# Substitutions in a minibinder against the toxin RelE

The target is the addiction module toxin RelE from Fusobacterium.

Target sequence: MKIEFIYSKRADKFFDKHTNLKEEFEKNLISYFKGNRNVDIKSLQGLNIPIYRMRLGTYRIIFTRKNVDIIIIYTVDAGNRGKIYNNIKNIKKNLKF

Starting minibinder sequence: MSEEDKRLLEEVYRAFKRYFRSKGNYGAAEALERFYEEMMRGDFSRALDALVEMLKHARNEKQQEIVVQLFFFVDMLQ

Predicted complex (target, then binder):
Amino acid sequence: MKIEFIYSKRADKFFDKHTNLKEEFEKNLISYFKGNRNVDIKSLQGLNIPIYRMRLGTYRIIFTRKNVDIIIIYTVDAGNRGKIYNNIKNIKKNLKF
Amino acid sequence: MSEEDKRLLEEVYRAFKRYFRSKGNYGAAEALERFYEEMMRGDFSRALDALVEMLKHARNEKQQEIVVQLFFFVDMLQ
């Protein structure tokens, strides 16, 4: 079984700073798709493309699977409520109409 | 949701709706409205379904980021 991981720019930047988390993420993901359900992955049910969230320490990683490739969309340090609040407020503040 | 959660959500909902409409992304704006309504009803499962629909309408990385942060907001409550 051969799985290619395709990272967004934001995900690349994150994992460049956290190389040990990248290895753990990929190991957990391979294990999950082999049938292991001891990894903290939740399917966020959708109409067309399945969306998954993996909890890895204090981080949350959003990804999807397109055919046999894994497409990593986004990562965030969302271990506490204050960080989530601040992230969403900052996006609001920086909107360009 | 706590009252603080509701106030934040209402504030960002109004701003994000204006943003998507200003970009002509009416599909994302409609999905966002459904997301807001389901969140206020406390139906987080249907709110997540609305976010999946909203993500289908995201046209660039900025619009994707908005949707993803709303996913994490819901995940925080569960």

Every structure and binding change here is computed by a structure prediction model, not measured.

1. Consider L8F, in the binder's first helix. Does it raise, lower or preserve predicted binding? It preserves it. Leucine rests against the target's Y85, I88 and K89, and phenylalanine meets the same residues. Elsewhere, the binder's S22, I66 and Q69 gain contacts, while its E4 and D5 give up some with target Y85. There seems to be room for the ring but no net benefit, so the starting sequence remains the working design.

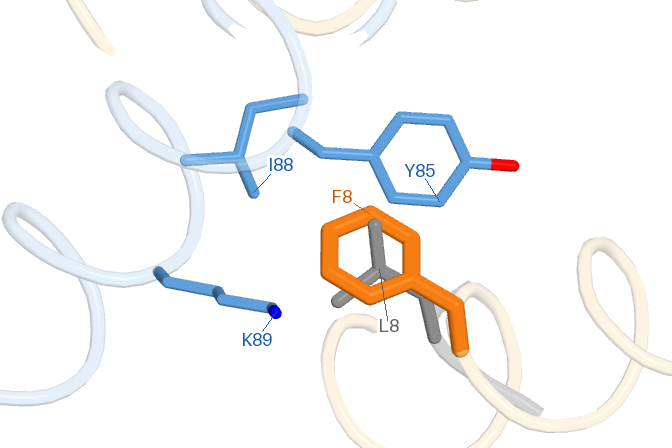
L8F beside target Y85, I88 and K89, with the old side chain in gray, the new one in orange and target residues in blue. These views use one predicted model apiece and draw its polar contacts as dashes; only those that persist from model to model count as bonds in the text.

2. Up, down or flat: where does predicted binding go after E4L? It stays flat. Near the start of helix 1, the binder's E4 leans on target Y85 and forms a backbone hydrogen bond with it. Leucine does both too, which suggests that neither contact needs the negative charge. The working design keeps E4.

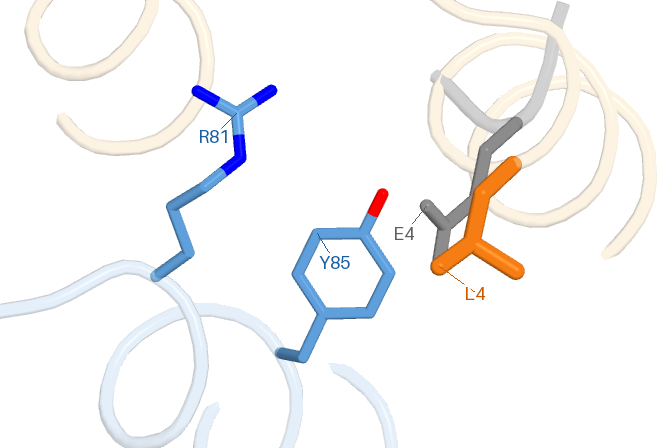
E4L with target R81 and Y85.

3. Would F71V be expected to mature affinity? No, predicted affinity stays about level. The binder's F71, in helix 4, lies against target L44, whereas the smaller valine only grazes target L44, I51 and I62. Binder V68 picks up a contact with I62, perhaps offsetting the loss, and binder E4 drops its backbone hydrogen bond. The ring looks dispensable here, but the substitution is not kept.

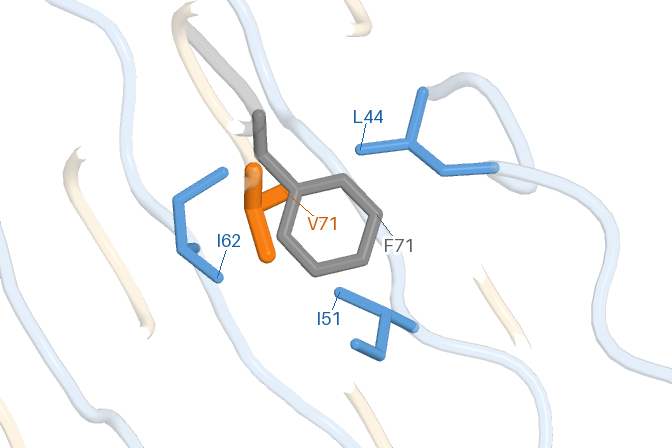
F71V with target L44, I51 and I62.

4. With V12E, is the binder predicted to become less sticky toward the target? Yes, much less sticky. In helix 1, V12 nestles against the target's I88 and K92. The model cannot place the glutamate variant with confidence, so there are no new contacts to read. A likely explanation is that burying a charge beside I88 costs more than any pairing with a nearby lysine could repay. V12 stays.

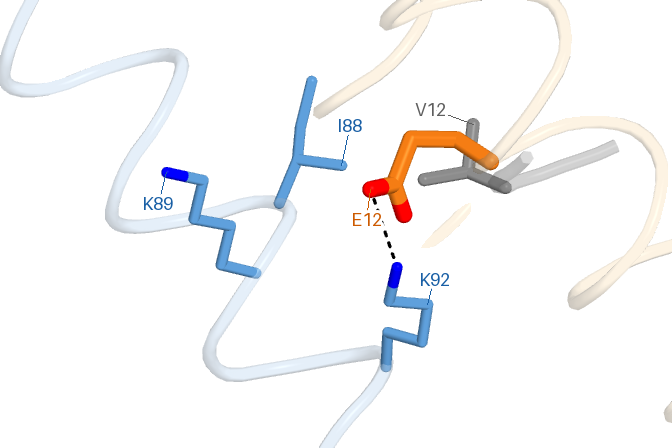
V12E with target I88, K89 and K92.

5. True or false: with Y19I, the binder is predicted to bind less well than the working design. True, and by a wide margin. Farther along helix 1, Y19 spans L95, K96 and F97 at the target's C-terminal end. With isoleucine, no reliable bound arrangement emerges. A short, branched side chain probably cannot cover this loop as a broad aromatic ring does, even though it is hydrophobic. The working design keeps Y19.

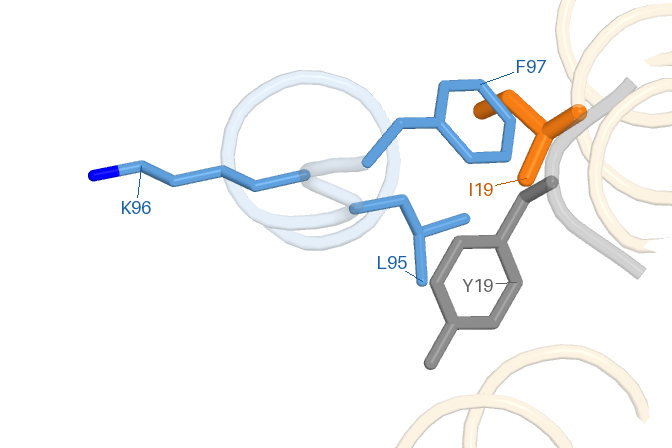
Y19I with target L95, K96 and F97.

6. Rank A15I against the working design: which is predicted to bind more strongly? Neither, as they look equivalent. Alanine and isoleucine both touch target K92 from this spot in helix 1. The added bulk reaches no new partner, while binder V12 loses contact with K92 and binder F16 with target I88. The variant is set aside.

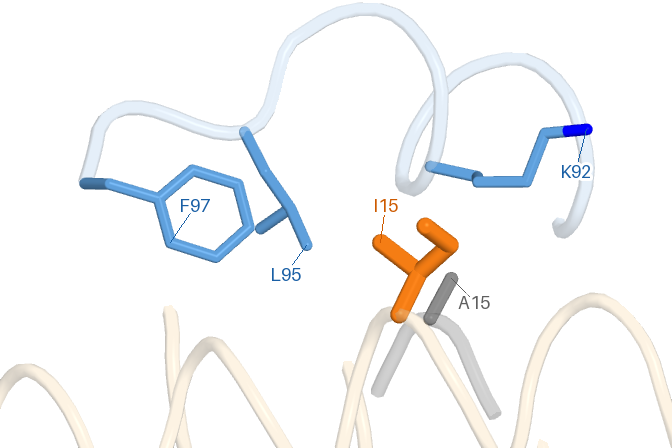
A15I with target K92, L95 and F97.

7. Consider V68F, in helix 4. Does it raise, lower or preserve modelled binding? It raises it. Valine touches only Y74 on the target, while phenylalanine reaches I62 and I73 as well. The binder's helix 3 also joins in: its L55 and K56 settle against target L47, and K56 hydrogen-bonds to the backbone of target G46. Binder V12 and M76 lose touch with target K92 and Y85, respectively. The ring plausibly covers a hydrophobic patch on the target's strands that valine leaves partly open. This variant becomes the working design.

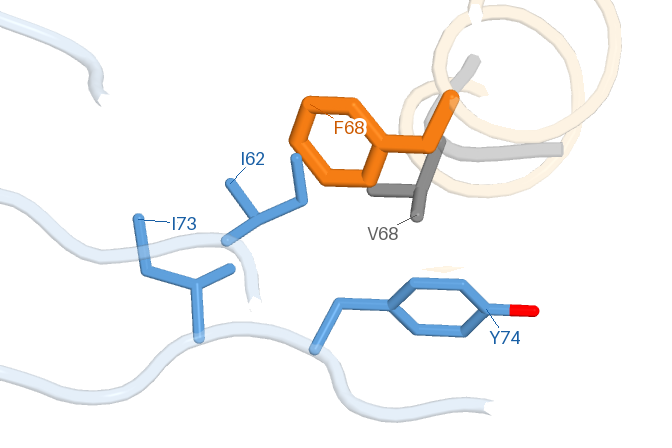
V68F with target I62, I73 and Y74.

8. Is predicted binding up, down or flat after Q69N? Up. The binder's Q69, next to the new F68, hydrogen-bonds to target Y74 and sits against target I91. Asparagine has the same partners, so the contacts do not explain the gain. One possibility is that an amide on a shorter, less flexible arm is easier to hold in place. The working design now carries both V68F and Q69N.

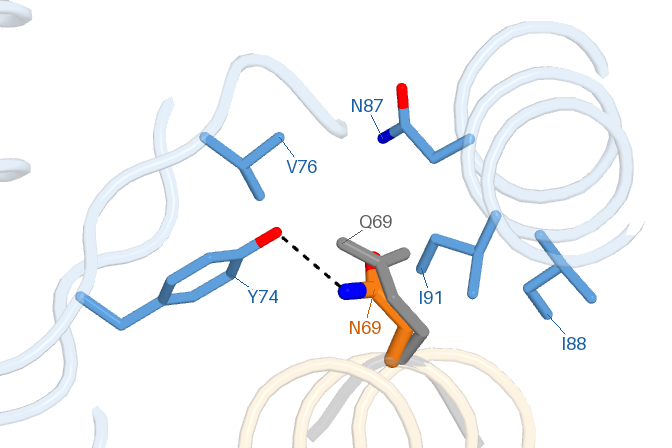
Q69N with target Y74, V76, N87, I88 and I91.

9. Would Y19F count as an affinity-maturing change in the model? No, computed affinity is about the same. Phenylalanine keeps the tyrosine's contacts with target L95, K96 and F97. Set beside the steep drop with isoleucine, this suggests that the aromatic ring matters at binder position 19 and the hydroxyl adds little. Y19 is retained.

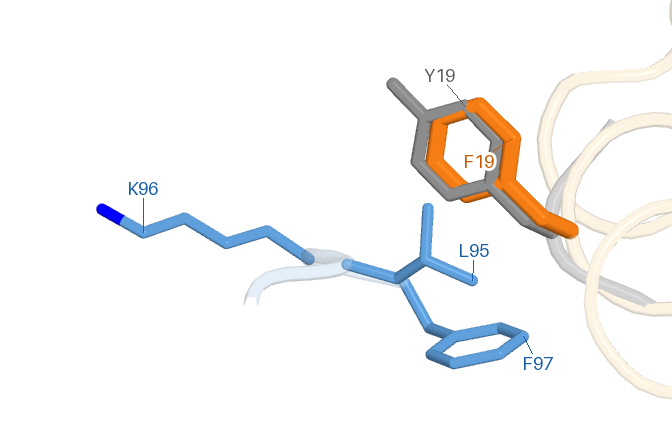
Y19F with target L95, K96 and F97.

10. Does S22L make the binder less sticky in the prediction? No, it is about equally sticky. In helix 1, S22 only brushes target F97. Leucine makes fuller contact with that ring, but binder Y19 loses touch with target K96, and the two effects may cancel. The working design is unchanged.

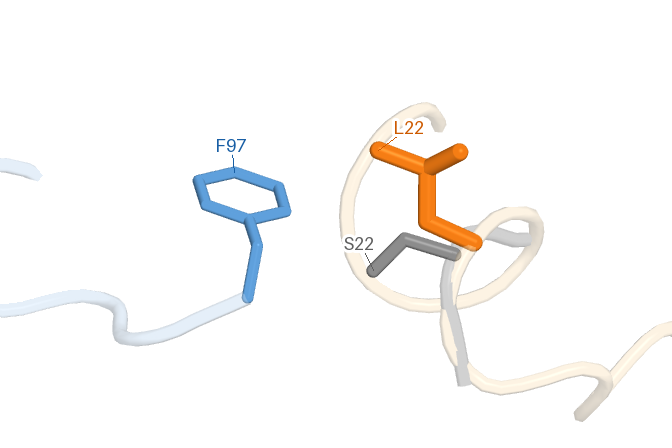
S22L with target F97.

11. True or false: Q64E weakens predicted binding relative to the working design. False, it is predicted to bind about as well. The binder's Q64, in helix 4, lies at the fringe of target R10 and I73, and glutamate forms a salt bridge with R10. Such a pair can gain little when water already solvates both charges well, which may be the case here. Q64 stays.

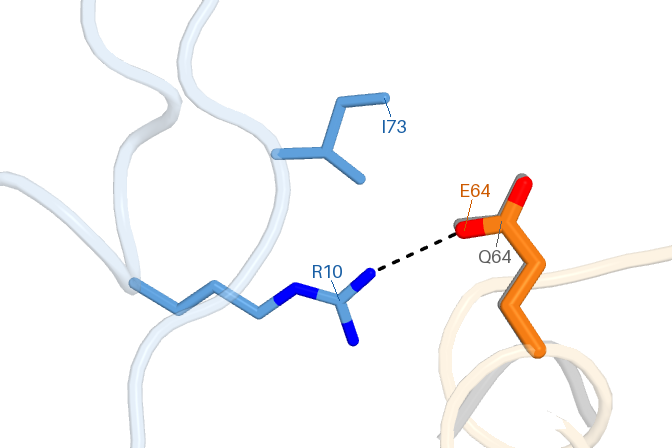
Q64E with target R10 and I73.

12. Rank D75V against the working design: which has the stronger predicted binding? The working design, by far. Near the end of helix 4, D75 forms salt bridges with the target's K42, R53 and R55, plus a backbone hydrogen bond to R55. The valine variant yields no trustworthy model of the complex. Presumably this cluster of positive charges needs a negative partner, which a nonpolar side chain cannot supply. D75 is kept.

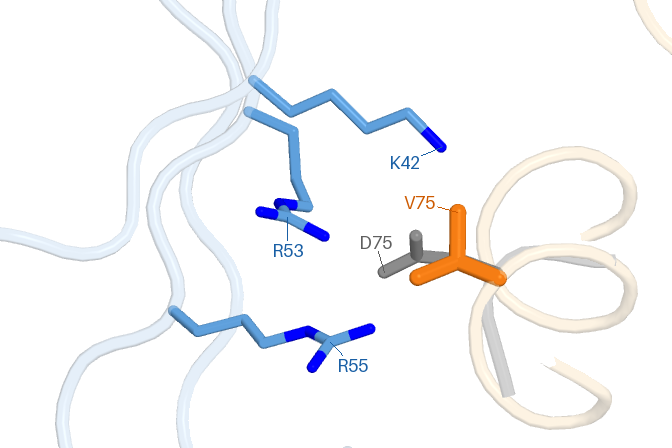
D75V laid onto the earlier design's pose, with target K42, R53 and R55.

13. Consider S22Y. Is computed binding raised, lowered or preserved? Preserved. Like leucine, tyrosine turns a glancing touch on target F97 into a closer contact. Meanwhile binder Y19 lets go of target K96, and binder K23 of F97. Both larger residues at position 22 seem to redistribute contacts along the target's tail without improving the fit, and serine remains.

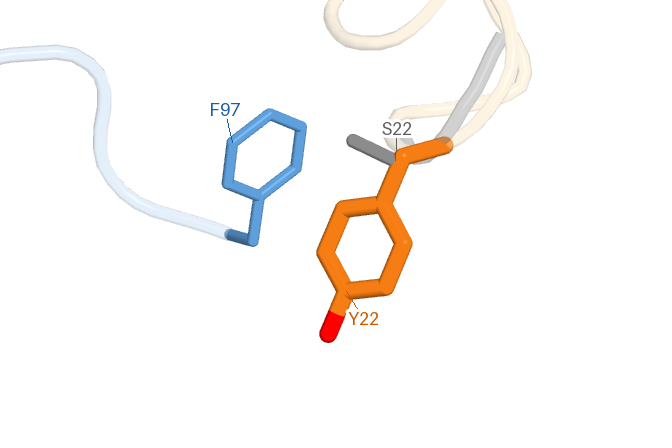
S22Y with target F97.

14. Up, down or flat: what does the model predict for binding after E65A? Flat. In the working design, E65 of helix 4 hydrogen-bonds to target Y74 and rests against both it and target I91. Alanine keeps only the nonpolar contact with Y74, and binder E61 parts from target R10. The lost hydrogen bond appears expendable, perhaps because binder N69 also offers one to Y74. The substitution is not carried forward.

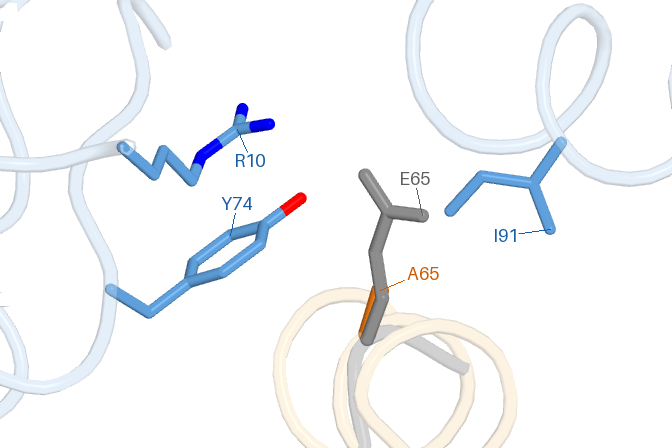
E65A with target R10, Y74 and I91.

15. Would L55F be predicted to mature affinity? No, modelled affinity holds steady. From helix 3, L55 touches L47 in a target loop. Phenylalanine keeps that contact and extends to target I51, yet the extra hydrophobic coverage seems to count for little here. The working design keeps L55.

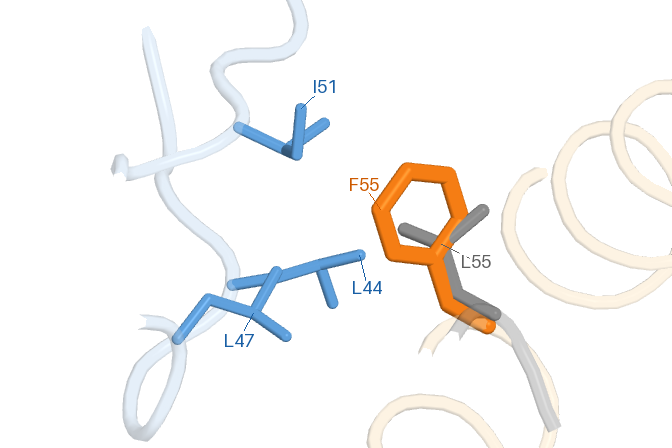
L55F with target L44, L47 and I51.

16. With A15K, is the binder expected to be less sticky toward the target? No, about as sticky as before. Alanine meets only target K92, while the long lysine also reaches L95 and F97, and binder S22 and K62 gain contacts on the same tail. In exchange, binder Y19 loses target K96, and binder K23 loses both its hydrogen bond to the K96 backbone and its contact with F97. This looks like an even trade, and A15 stays.

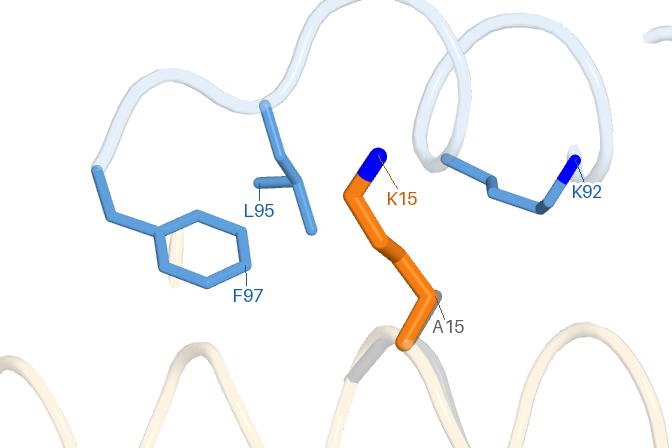
A15K with target K92, L95 and F97.

The best design overall carries V68F and Q69N, and its predicted binding is far better than that of the starting design, with a confidently modelled interface.

Final sequence: MSEEDKRLLEEVYRAFKRYFRSKGNYGAAEALERFYEEMMRGDFSRALDALVEMLKHARNEKQQEIVFNLFFFVDMLQ

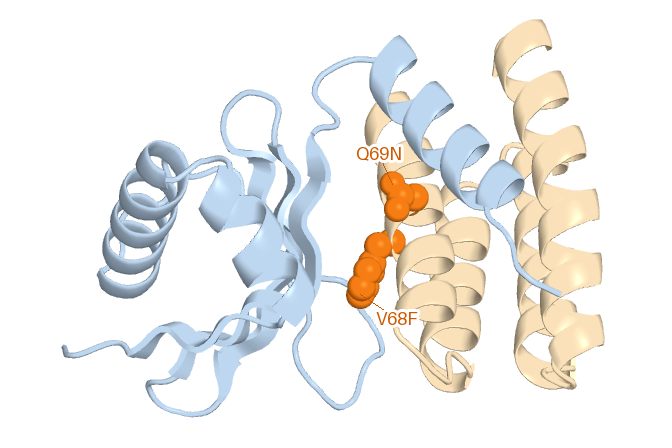
The whole final complex, with the target in pale blue, the binder in pale orange and the side chains changed by V68F and Q69N as orange spheres.

So what does RelE want from a binder? In helix 4, the predictions favor an aromatic ring at position 68 against target I62, I73 and Y74, the short amide of asparagine at 69 beside target Y74 and I91, and an acidic residue at 75 facing target K42, R53 and R55. In helix 1, they favor a nonpolar residue such as valine at 12 against target I88, and tyrosine or phenylalanine at 19 across the target's tail. The binder's F16, F72, F73 and M76 add hydrophobic contacts and its D5 pairs with target R81, though no variant tests these positions.

The predictions argue against putting glutamate at binder position 12, trading the ring at 19 for a branched side chain, or replacing the acid at 75 with a nonpolar residue. Binder positions 4, 8, 15, 22, 55, 64, 65 and 71 tolerate the substitutions tried but gain nothing clear from them, so an added contact alone is no reason to expect stronger binding.